# Changing a minibinder against a Bacillota helix-turn-helix protein

Target, a helix-turn-helix protein from Bacillota: MLNEKIKLFMRERGIKQSFLKNKLGMTASTCNAMLNGNRGISAEEYFKICDALKVPLDYFKDIENEEV

Starting minibinder: SKKFKRRLKSVARSLRRDVKLAKKIKKKEPNNPEVKKLGKIFKSIARKIKYLARNLEKNPEKPSDKDKKLLNELEDSLLYVLIIIVKLLKAINQ

The two are predicted to dock like this:
Amino acid sequence: MLNEKIKLFMRERGIKQSFLKNKLGMTASTCNAMLNGNRGISAEEYFKICDALKVPLDYFKDIENEEV
Amino acid sequence: SKKFKRRLKSVARSLRRDVKLAKKIKKKEPNNPEVKKLGKIFKSIARKIKYLARNLEKNPEKPSDKDKKLLNELEDSLLYVLIIIVKLLKAINQ
């Protein structure tokens, strides 16, 4: 879900995966796996993603999920 | 299905990573109310992962609609956790 939102955001704005991978210091395969949801996003990575994309940390947040 | 199992494993790995990081943050800010909030959320996520893993072991081919919904909720809860951890790290480090 988060991974797909980030990928869509980048696609809508023409932001290449190579730009993001370089900002995060990861390989192309690792970045691609992350954006395709085959890998989780760490807190450090999420901070760097939001910084690189120039969006606030809560930009991709939809609905607050409360414990039932 | 294979996709459900992979997503559940990813959720479990993310939880373990975030718990380790939250313990480091707790050492620096033991009285921060957001750290206490993380602890409660972690326990809830861990319980629900265990429940889903048990159900998947029983019926590996067909996760129920309830289980699919619960997995979606876990992924949303992990995003909430991620945002809290990032905000805490930003406050501590910069």
């Amino acid at each position: 879900m988060l991974n797909e939102k980030i990928k869509l955001f980048m696609r809508e704005r023409g932001i290449k995966q190579s730009f993001l991978k370089n900002k995060l210091g990861m390989t192309a395969s690792t970045c691609n796996a992350m954006l395709n949801g085959n890998r989780g996003i760490s807190a450090e990575e999420y901070f760097k993603i939001c910084d690189a994309l120039k969006v606030p940390l809560d930009y991709f947040k939809d609905i607050e999920n409360e414990e039932v | 299905s294979k996709k459900f199992k992979r997503r559940l494993k990813s959720v479990a790995r993310s939880l373990r990573r975030d718990v380790k990081l939250a313990k480091k943050i707790k050492k620096k800010e033991p009285n921060n109310p957001e750290v206490k909030k993380l602890g409660k959320i972690f326990k809830s996520i861990a319980r629900k992962i265990k429940y889903l893993a048990r159900n998947l072991e029983k019926n590996p081919e067909k996760p129920s609609d309830k289980d699919k919904k619960l997995l979606n909720e876990l992924e949303d809860s992990l995003l909430y956790v991620l945002i809290i951890i990032v905000k805490l790290l930003k406050a501590i480090n910069q």

Every structure and binding effect described here is computed, not measured.

## p.Lys40His, p.Arg47Asn, p.Leu82Ile and p.Val86Phe

This mutant underperforms the starting design in silico, so the start remains the reference. Two changes remove positive charge from helix 2, and two reshape hydrophobic side chains in helix 3. Neither design docks reliably, leaving no contacts to explain the difference.

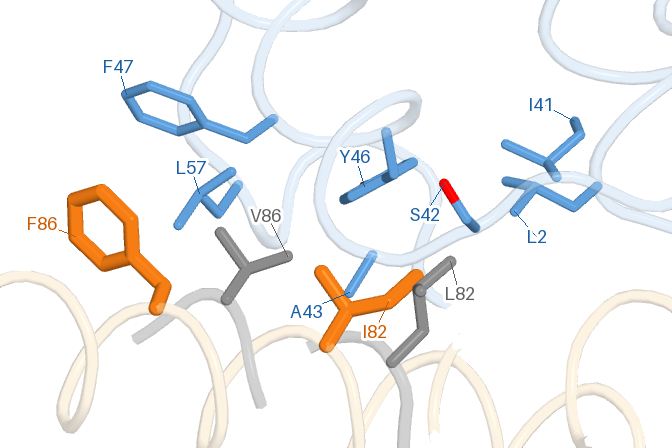
Binder p.Leu82Ile and p.Val86Phe near target Ala43, Tyr46 and Phe47, with old side chains gray, new ones orange and target residues blue. The close-ups each come from a single predicted structure, whose polar contacts are dashed; the description keeps to bonds found in a majority of the models.

## p.Arg17Lys, p.Ser44Ala, p.Glu73Tyr and p.Leu82Ile

These changes, spread over all three helices, give a poorer predicted binder and are dropped. The binding position stays uncertain, so the cause is unclear.

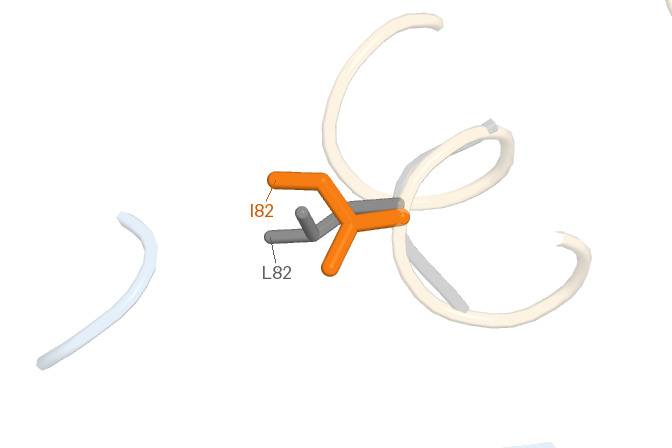
Binder p.Leu82Ile, with the old binder overlaid on the new pose and no target residue close enough to draw.

## p.Leu82Asp and p.Leu89Arg

The modelled interaction gets weaker, and the reference stands. Charges replace two helix 3 leucines, perhaps removing useful hydrophobic surface, but no dependable complex is available to confirm this.

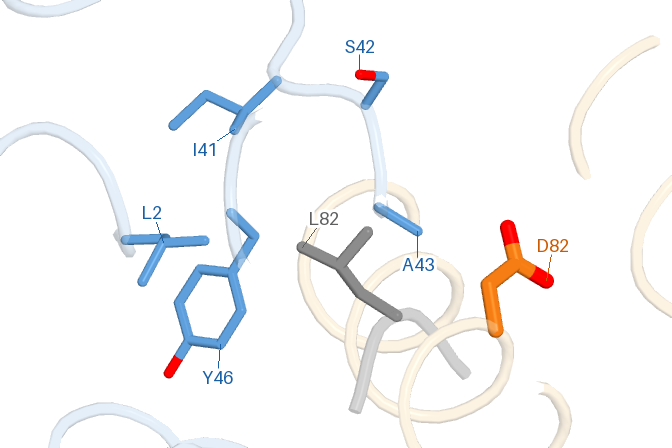
Binder p.Leu82Asp near target Ala43 and Tyr46.

## p.Lys9Arg and p.Leu21Val

The pair outperforms the reference by a wide margin in silico, and both changes are carried forward. A defined binding position emerges, although neither helix 1 residue holds a contact with the target. The benefit may be indirect, perhaps through how the binder's helices sit together.

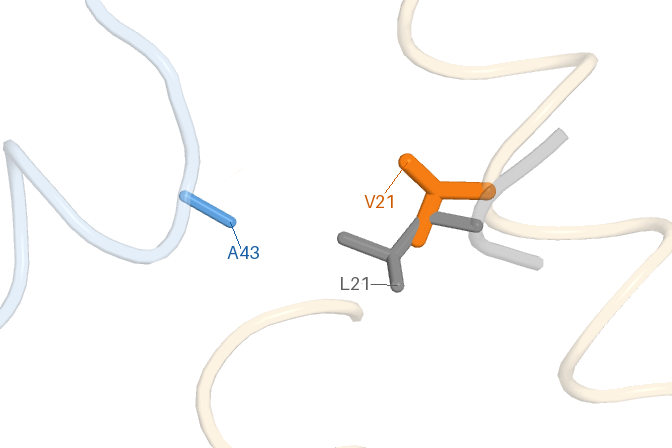
Binder p.Leu21Val near target Ala43.

## p.Ser10Val

This mutant is a much better predicted binder and becomes the reference. In helix 1, Ser10 had no lasting contact, whereas Val10 rests against target Arg39. Valine's nonpolar branches probably suit the hydrocarbon stretch of that arginine. Binder Lys3 also gains a salt bridge to target Glu4, and binder Arg6 a hydrogen bond to the backbone of target Gly37, suggesting that the helix settles more closely.

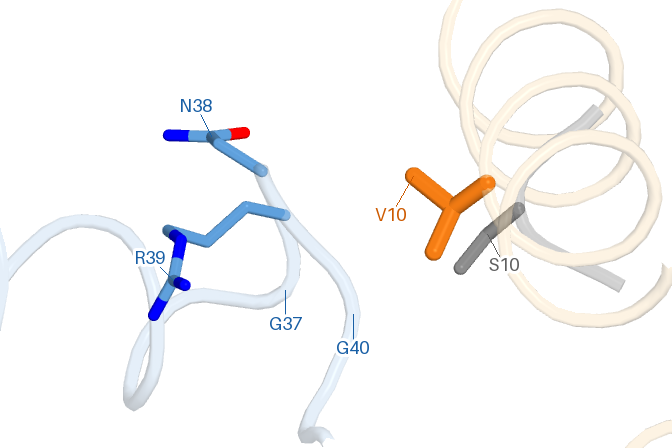
Binder p.Ser10Val beside target Gly37, Asn38, Arg39 and Gly40.

## p.Arg6Glu, p.Arg17Val, p.Glu75Thr and p.Leu82Tyr

The modelled interaction gets much weaker, and the mutant is discarded. In the reference, binder Arg6 and Arg17 hydrogen-bond to the backbone of target Gly37 and Ile41, respectively. Glutamate and valine side chains cannot donate such bonds. In helix 3, Glu75 grazes target Met1, and Leu82 fits against target Ala43 and Tyr46, where tyrosine may be too bulky. The mutant no longer docks reliably, and no single change can be blamed.

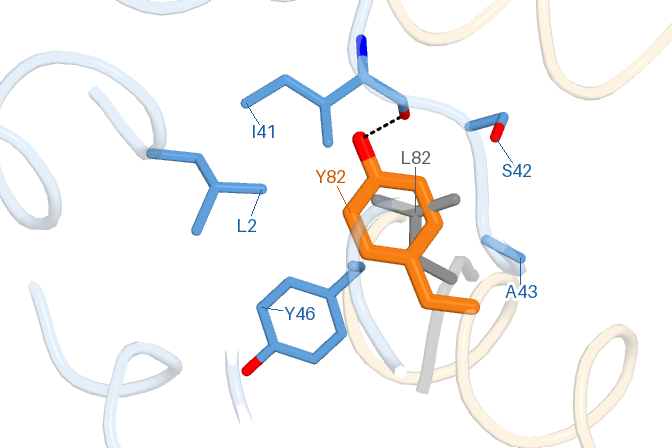
Binder p.Leu82Tyr near target Ala43 and Tyr46.

## p.Leu82Asp and p.Lys90Arg

A far poorer predicted binder results, so neither helix 3 change is kept. Binder Leu82 lay against target Ala43 and Tyr46, and binder Lys90 against target Phe47, but the complex now becomes uncertain. Burying aspartate in a nonpolar patch seems costlier than exchanging two basic residues, though the effects are not separated.

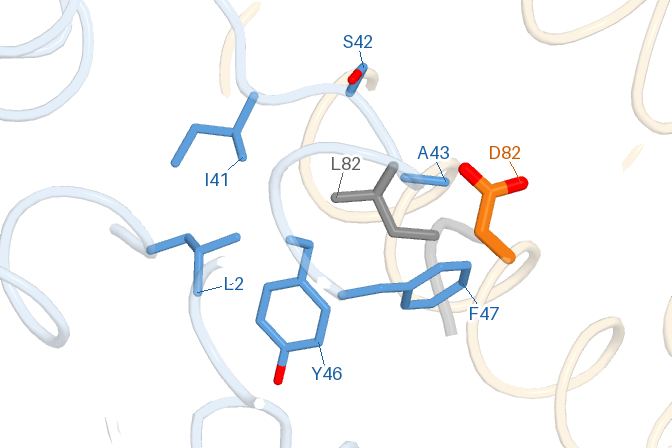
Binder p.Leu82Asp near target Ala43, Tyr46 and Phe47.

## p.Lys3Ala, p.Arg7Glu, p.Arg17Gln and p.Tyr80Phe

In silico, this mutant underperforms heavily and is set aside. Binder Ala3 cannot form the salt bridge to target Glu4, and binder Gln17 loses arginine's contacts with target Ile41 and Ser42. Binder Arg6 also releases target Gly37, although Val10 reaches target Asn38. Binder position 7 still touches target Met1, while position 80 loses a faint contact with target Lys61. The loss of polar anchors along helix 1 is a plausible cause.

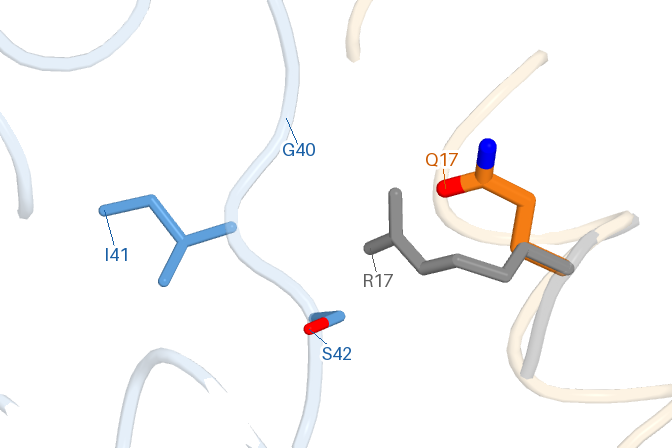
Binder p.Arg17Gln near target Gly40, Ile41 and Ser42.

## p.Ser14Met and p.Glu75Gln

Together these make the modelled interaction much weaker, leaving the reference in place. Both deepen marginal contacts: Met14 in helix 1 with target Gly40, and Gln75 in helix 3 with target Met1. However, binder Lys3 parts from target Glu4, and binder Val10 from target Arg39. A long side chain facing the glycine may prop helix 1 away from the target.

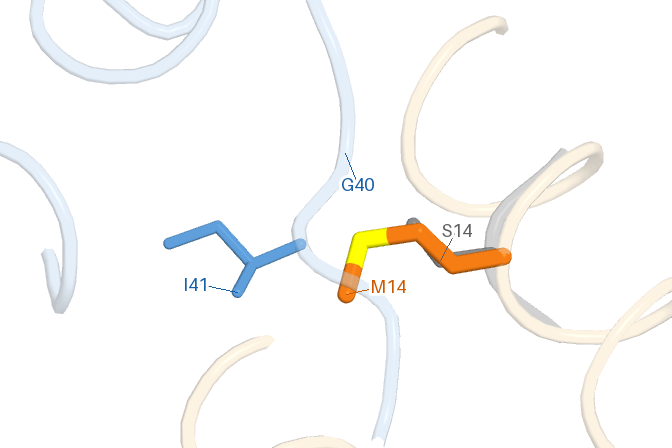
Binder p.Ser14Met near target Gly40 and Ile41.

## p.Lys3Arg, p.Asp18Tyr, p.Asn72Lys and p.Lys87Arg

This mutant is a better predicted binder, and all four changes enter the reference. In helix 1, Arg3 preserves the salt bridge to target Glu4, and Tyr18 hydrogen-bonds to the backbone of target Ile41, which Asp18 did not reach. In helix 3, Lys72 adds a salt bridge to target Asp62, while Arg87 only brushes target Leu57 and Asp58, where lysine lay against Leu57.

Binder Val10 also reaches target Met1. Meanwhile, binder Ile85 leaves target Ala43, and binder Arg17 gives up its Ile41 bond and sits near the like-charged target Arg39. The new polar contacts may outweigh these costs, but no change earns the credit alone.

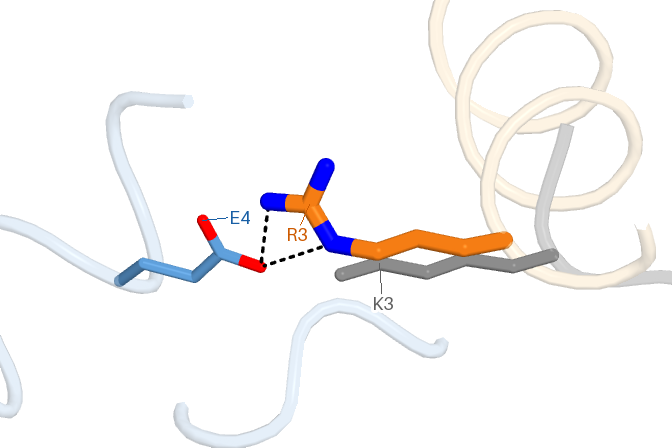
Binder p.Lys3Arg beside target Glu4.

## p.Arg6Tyr, p.Val10Ala, p.Leu79Met and p.Arg87Glu

The mutant strongly underperforms in silico and is rejected. Its binding position is unresolved. Binder Arg6 had engaged target Gly37 and Asn38, Val10 had covered target Met1 and Arg39, and Leu79 had nestled among target Leu2, Tyr46, Phe60 and Lys61. Alanine offers less surface, methionine alters the fit, and binder Glu87 could repel target Asp58. Any of these, or losing Arg6, may contribute.

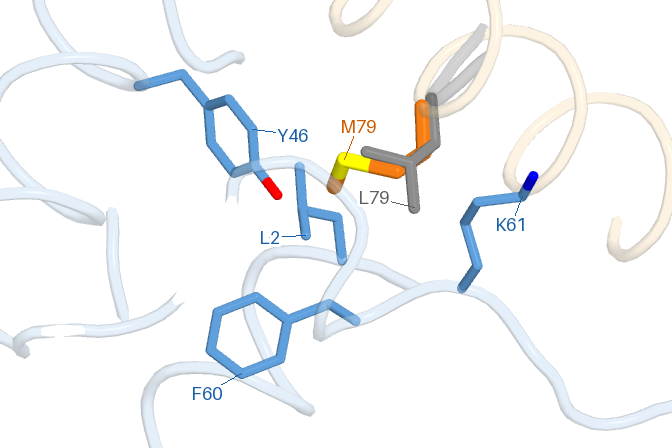
Binder p.Leu79Met, overlaid on the earlier design's pose, near target Leu2, Tyr46, Phe60 and Lys61.

## p.Ile83His

This change alone yields a much poorer predicted binder and is not retained. Ile83 in helix 3 fits against target Leu57, Asp58 and Lys61, whereas the histidine mutant has no reliable docked position. A flat, polar ring apparently cannot replace the branched hydrocarbon, even on a patch bordered by charges.

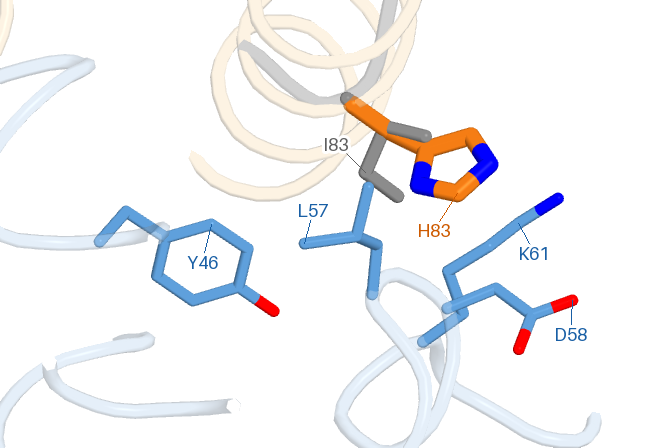
Binder p.Ile83His, overlaid on the earlier design's pose, near target Tyr46, Leu57, Asp58 and Lys61.

## p.Ile92Leu

Predicted binding is about the same, and the reference keeps isoleucine. Near the end of helix 3, neither isomer holds a target contact, which probably explains the tolerance.

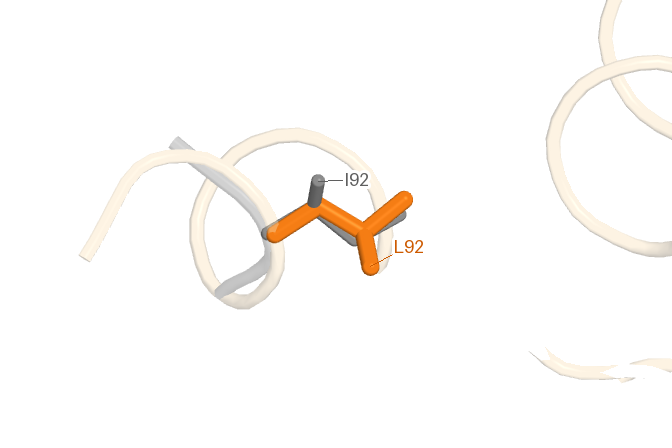
Binder p.Ile92Leu, with no target residue close enough to draw.

## p.Asn32Asp and p.Tyr80Asp

The modelled interaction is essentially unchanged, so the pair is not adopted. Binder loop position 32 stays clear of the target. In helix 3, Asp80 forms a salt bridge to target Lys61, where tyrosine now had no lasting contact. Exposed ion pairs compete with water, which may explain why nothing is gained overall.

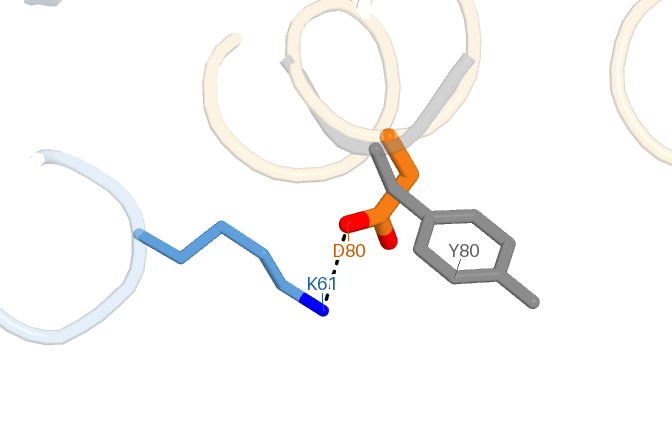
Binder p.Tyr80Asp beside target Lys61.

## p.Tyr18Asp and p.Glu75Asp

This mutant roughly matches the reference in silico and does not replace it. Restoring binder Asp18 removes the bond to target Ile41, while binder Asp75 stays against target Met1 and adds a hydrogen bond to the backbone of target Leu2.

Elsewhere, binder Arg6 leaves target Gly37 and Asn38, and binder Val10 shifts from target Met1 to Asn38. Binder Asp76 pairs with target Lys5, and binder Ile85 regains target Ala43. Gains and losses appear to balance.

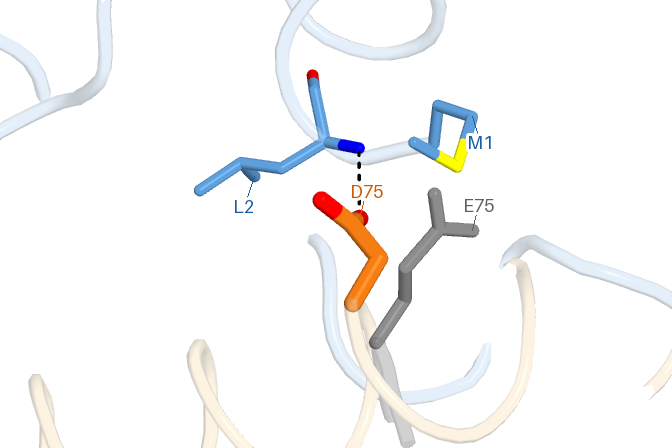
Binder p.Glu75Asp beside target Met1 and Leu2.

## p.Ala53Lys

The mutant is neither a better nor a poorer predicted binder to any clear degree, and alanine stays. This helix 2 position makes no lasting target contact with either side chain, so the added charge probably has little to act on.

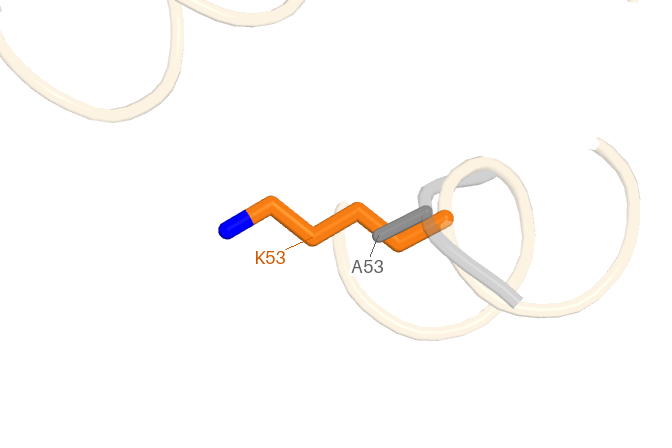
Binder p.Ala53Lys, with no target residue close enough to draw.

## p.Arg6Lys, p.Arg17Ser, p.Leu82Glu and p.Lys90Tyr

The modelled interaction weakens sharply, and the changes are abandoned. A dependable complex is lost. Binder Arg6 had contacted target Gly37 and Asn38, Arg17 target Ser42, and Lys90 target Phe47. Binder Glu82 would bring charge to target Ala43 and Tyr46, a likely liability, although the other changes may share the blame.

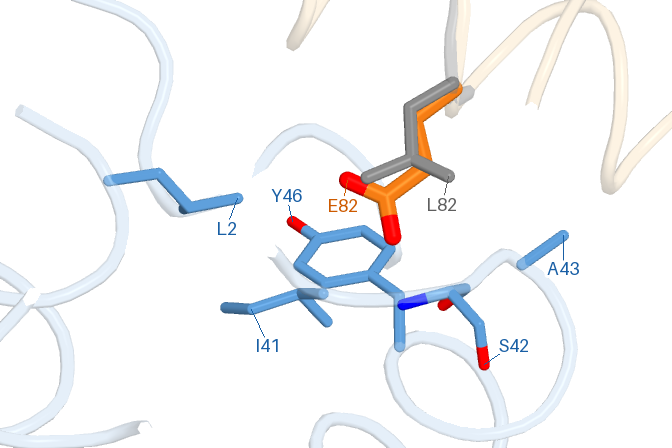
Binder p.Leu82Glu, overlaid on the earlier design's pose, near target Ala43 and Tyr46.

## p.Arg6Met, p.Ser14Gln, p.Arg17Asn and p.Val86Ile

This combination falls far short in silico, so the reference holds. Binder Met6 still touches target Gly37 and Asn38 but loses the backbone hydrogen bond, and binder Asn17 loses target Ser42. Binder Gln14 presses against target Gly40, while Ile86 adds target Tyr46 to valine's contacts with Ala43, Phe47 and Leu57. The extra packing seemingly cannot offset the disturbance to helix 1.

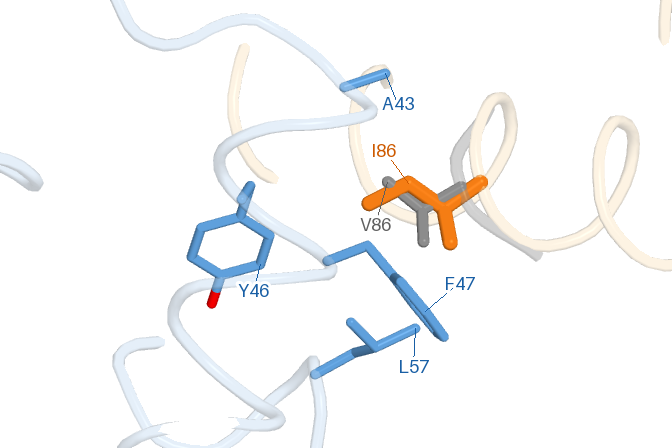
Binder p.Val86Ile among target Ala43, Tyr46, Phe47 and Leu57.

## The resulting design and the target's preferences

The best design combines p.Lys3Arg, p.Lys9Arg, p.Ser10Val, p.Asp18Tyr, p.Leu21Val, p.Asn72Lys and p.Lys87Arg. It is a far better predicted binder than the start, with a confidently modelled interface.

Final sequence: SKRFKRRLRVVARSLRRYVKVAKKIKKKEPNNPEVKKLGKIFKSIARKIKYLARNLEKNPEKPSDKDKKLLKELEDSLLYVLIIIVRLLKAINQ

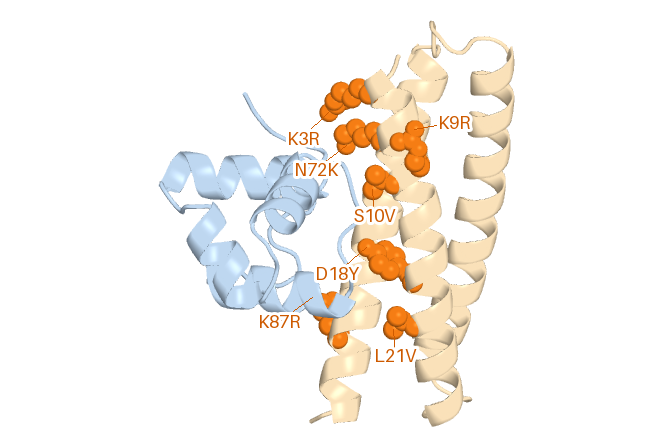
The final complex, with the target pale blue, the binder pale orange and side chains that differ from the start as orange spheres.

The predictions favor aliphatic side chains at binder positions 79, 82, 83 and 86 in helix 3, covering target Leu2, Ala43, Tyr46, Phe47, Leu57 and Phe60. In helix 1, they favor valine at position 10 against target Arg39. Only positions 10 and 83 have this support from isolated changes.

Around that core, the favored binder has basic residues at positions 3 and 72, facing target Glu4 and Asp62. It keeps Arg6 and Arg17 along the target loop from Gly37 to Ser42, and Lys90 against target Phe47. Binder Tyr18 bonds to that loop's backbone but appears replaceable when other contacts compensate.

The predictions disfavor histidine at binder position 83 and, on evidence from combined changes, charge or bulk at 82, long side chains at 14, and replacement of Arg6 or Arg17. Extra contacts offer little expected benefit if the existing anchors are lost.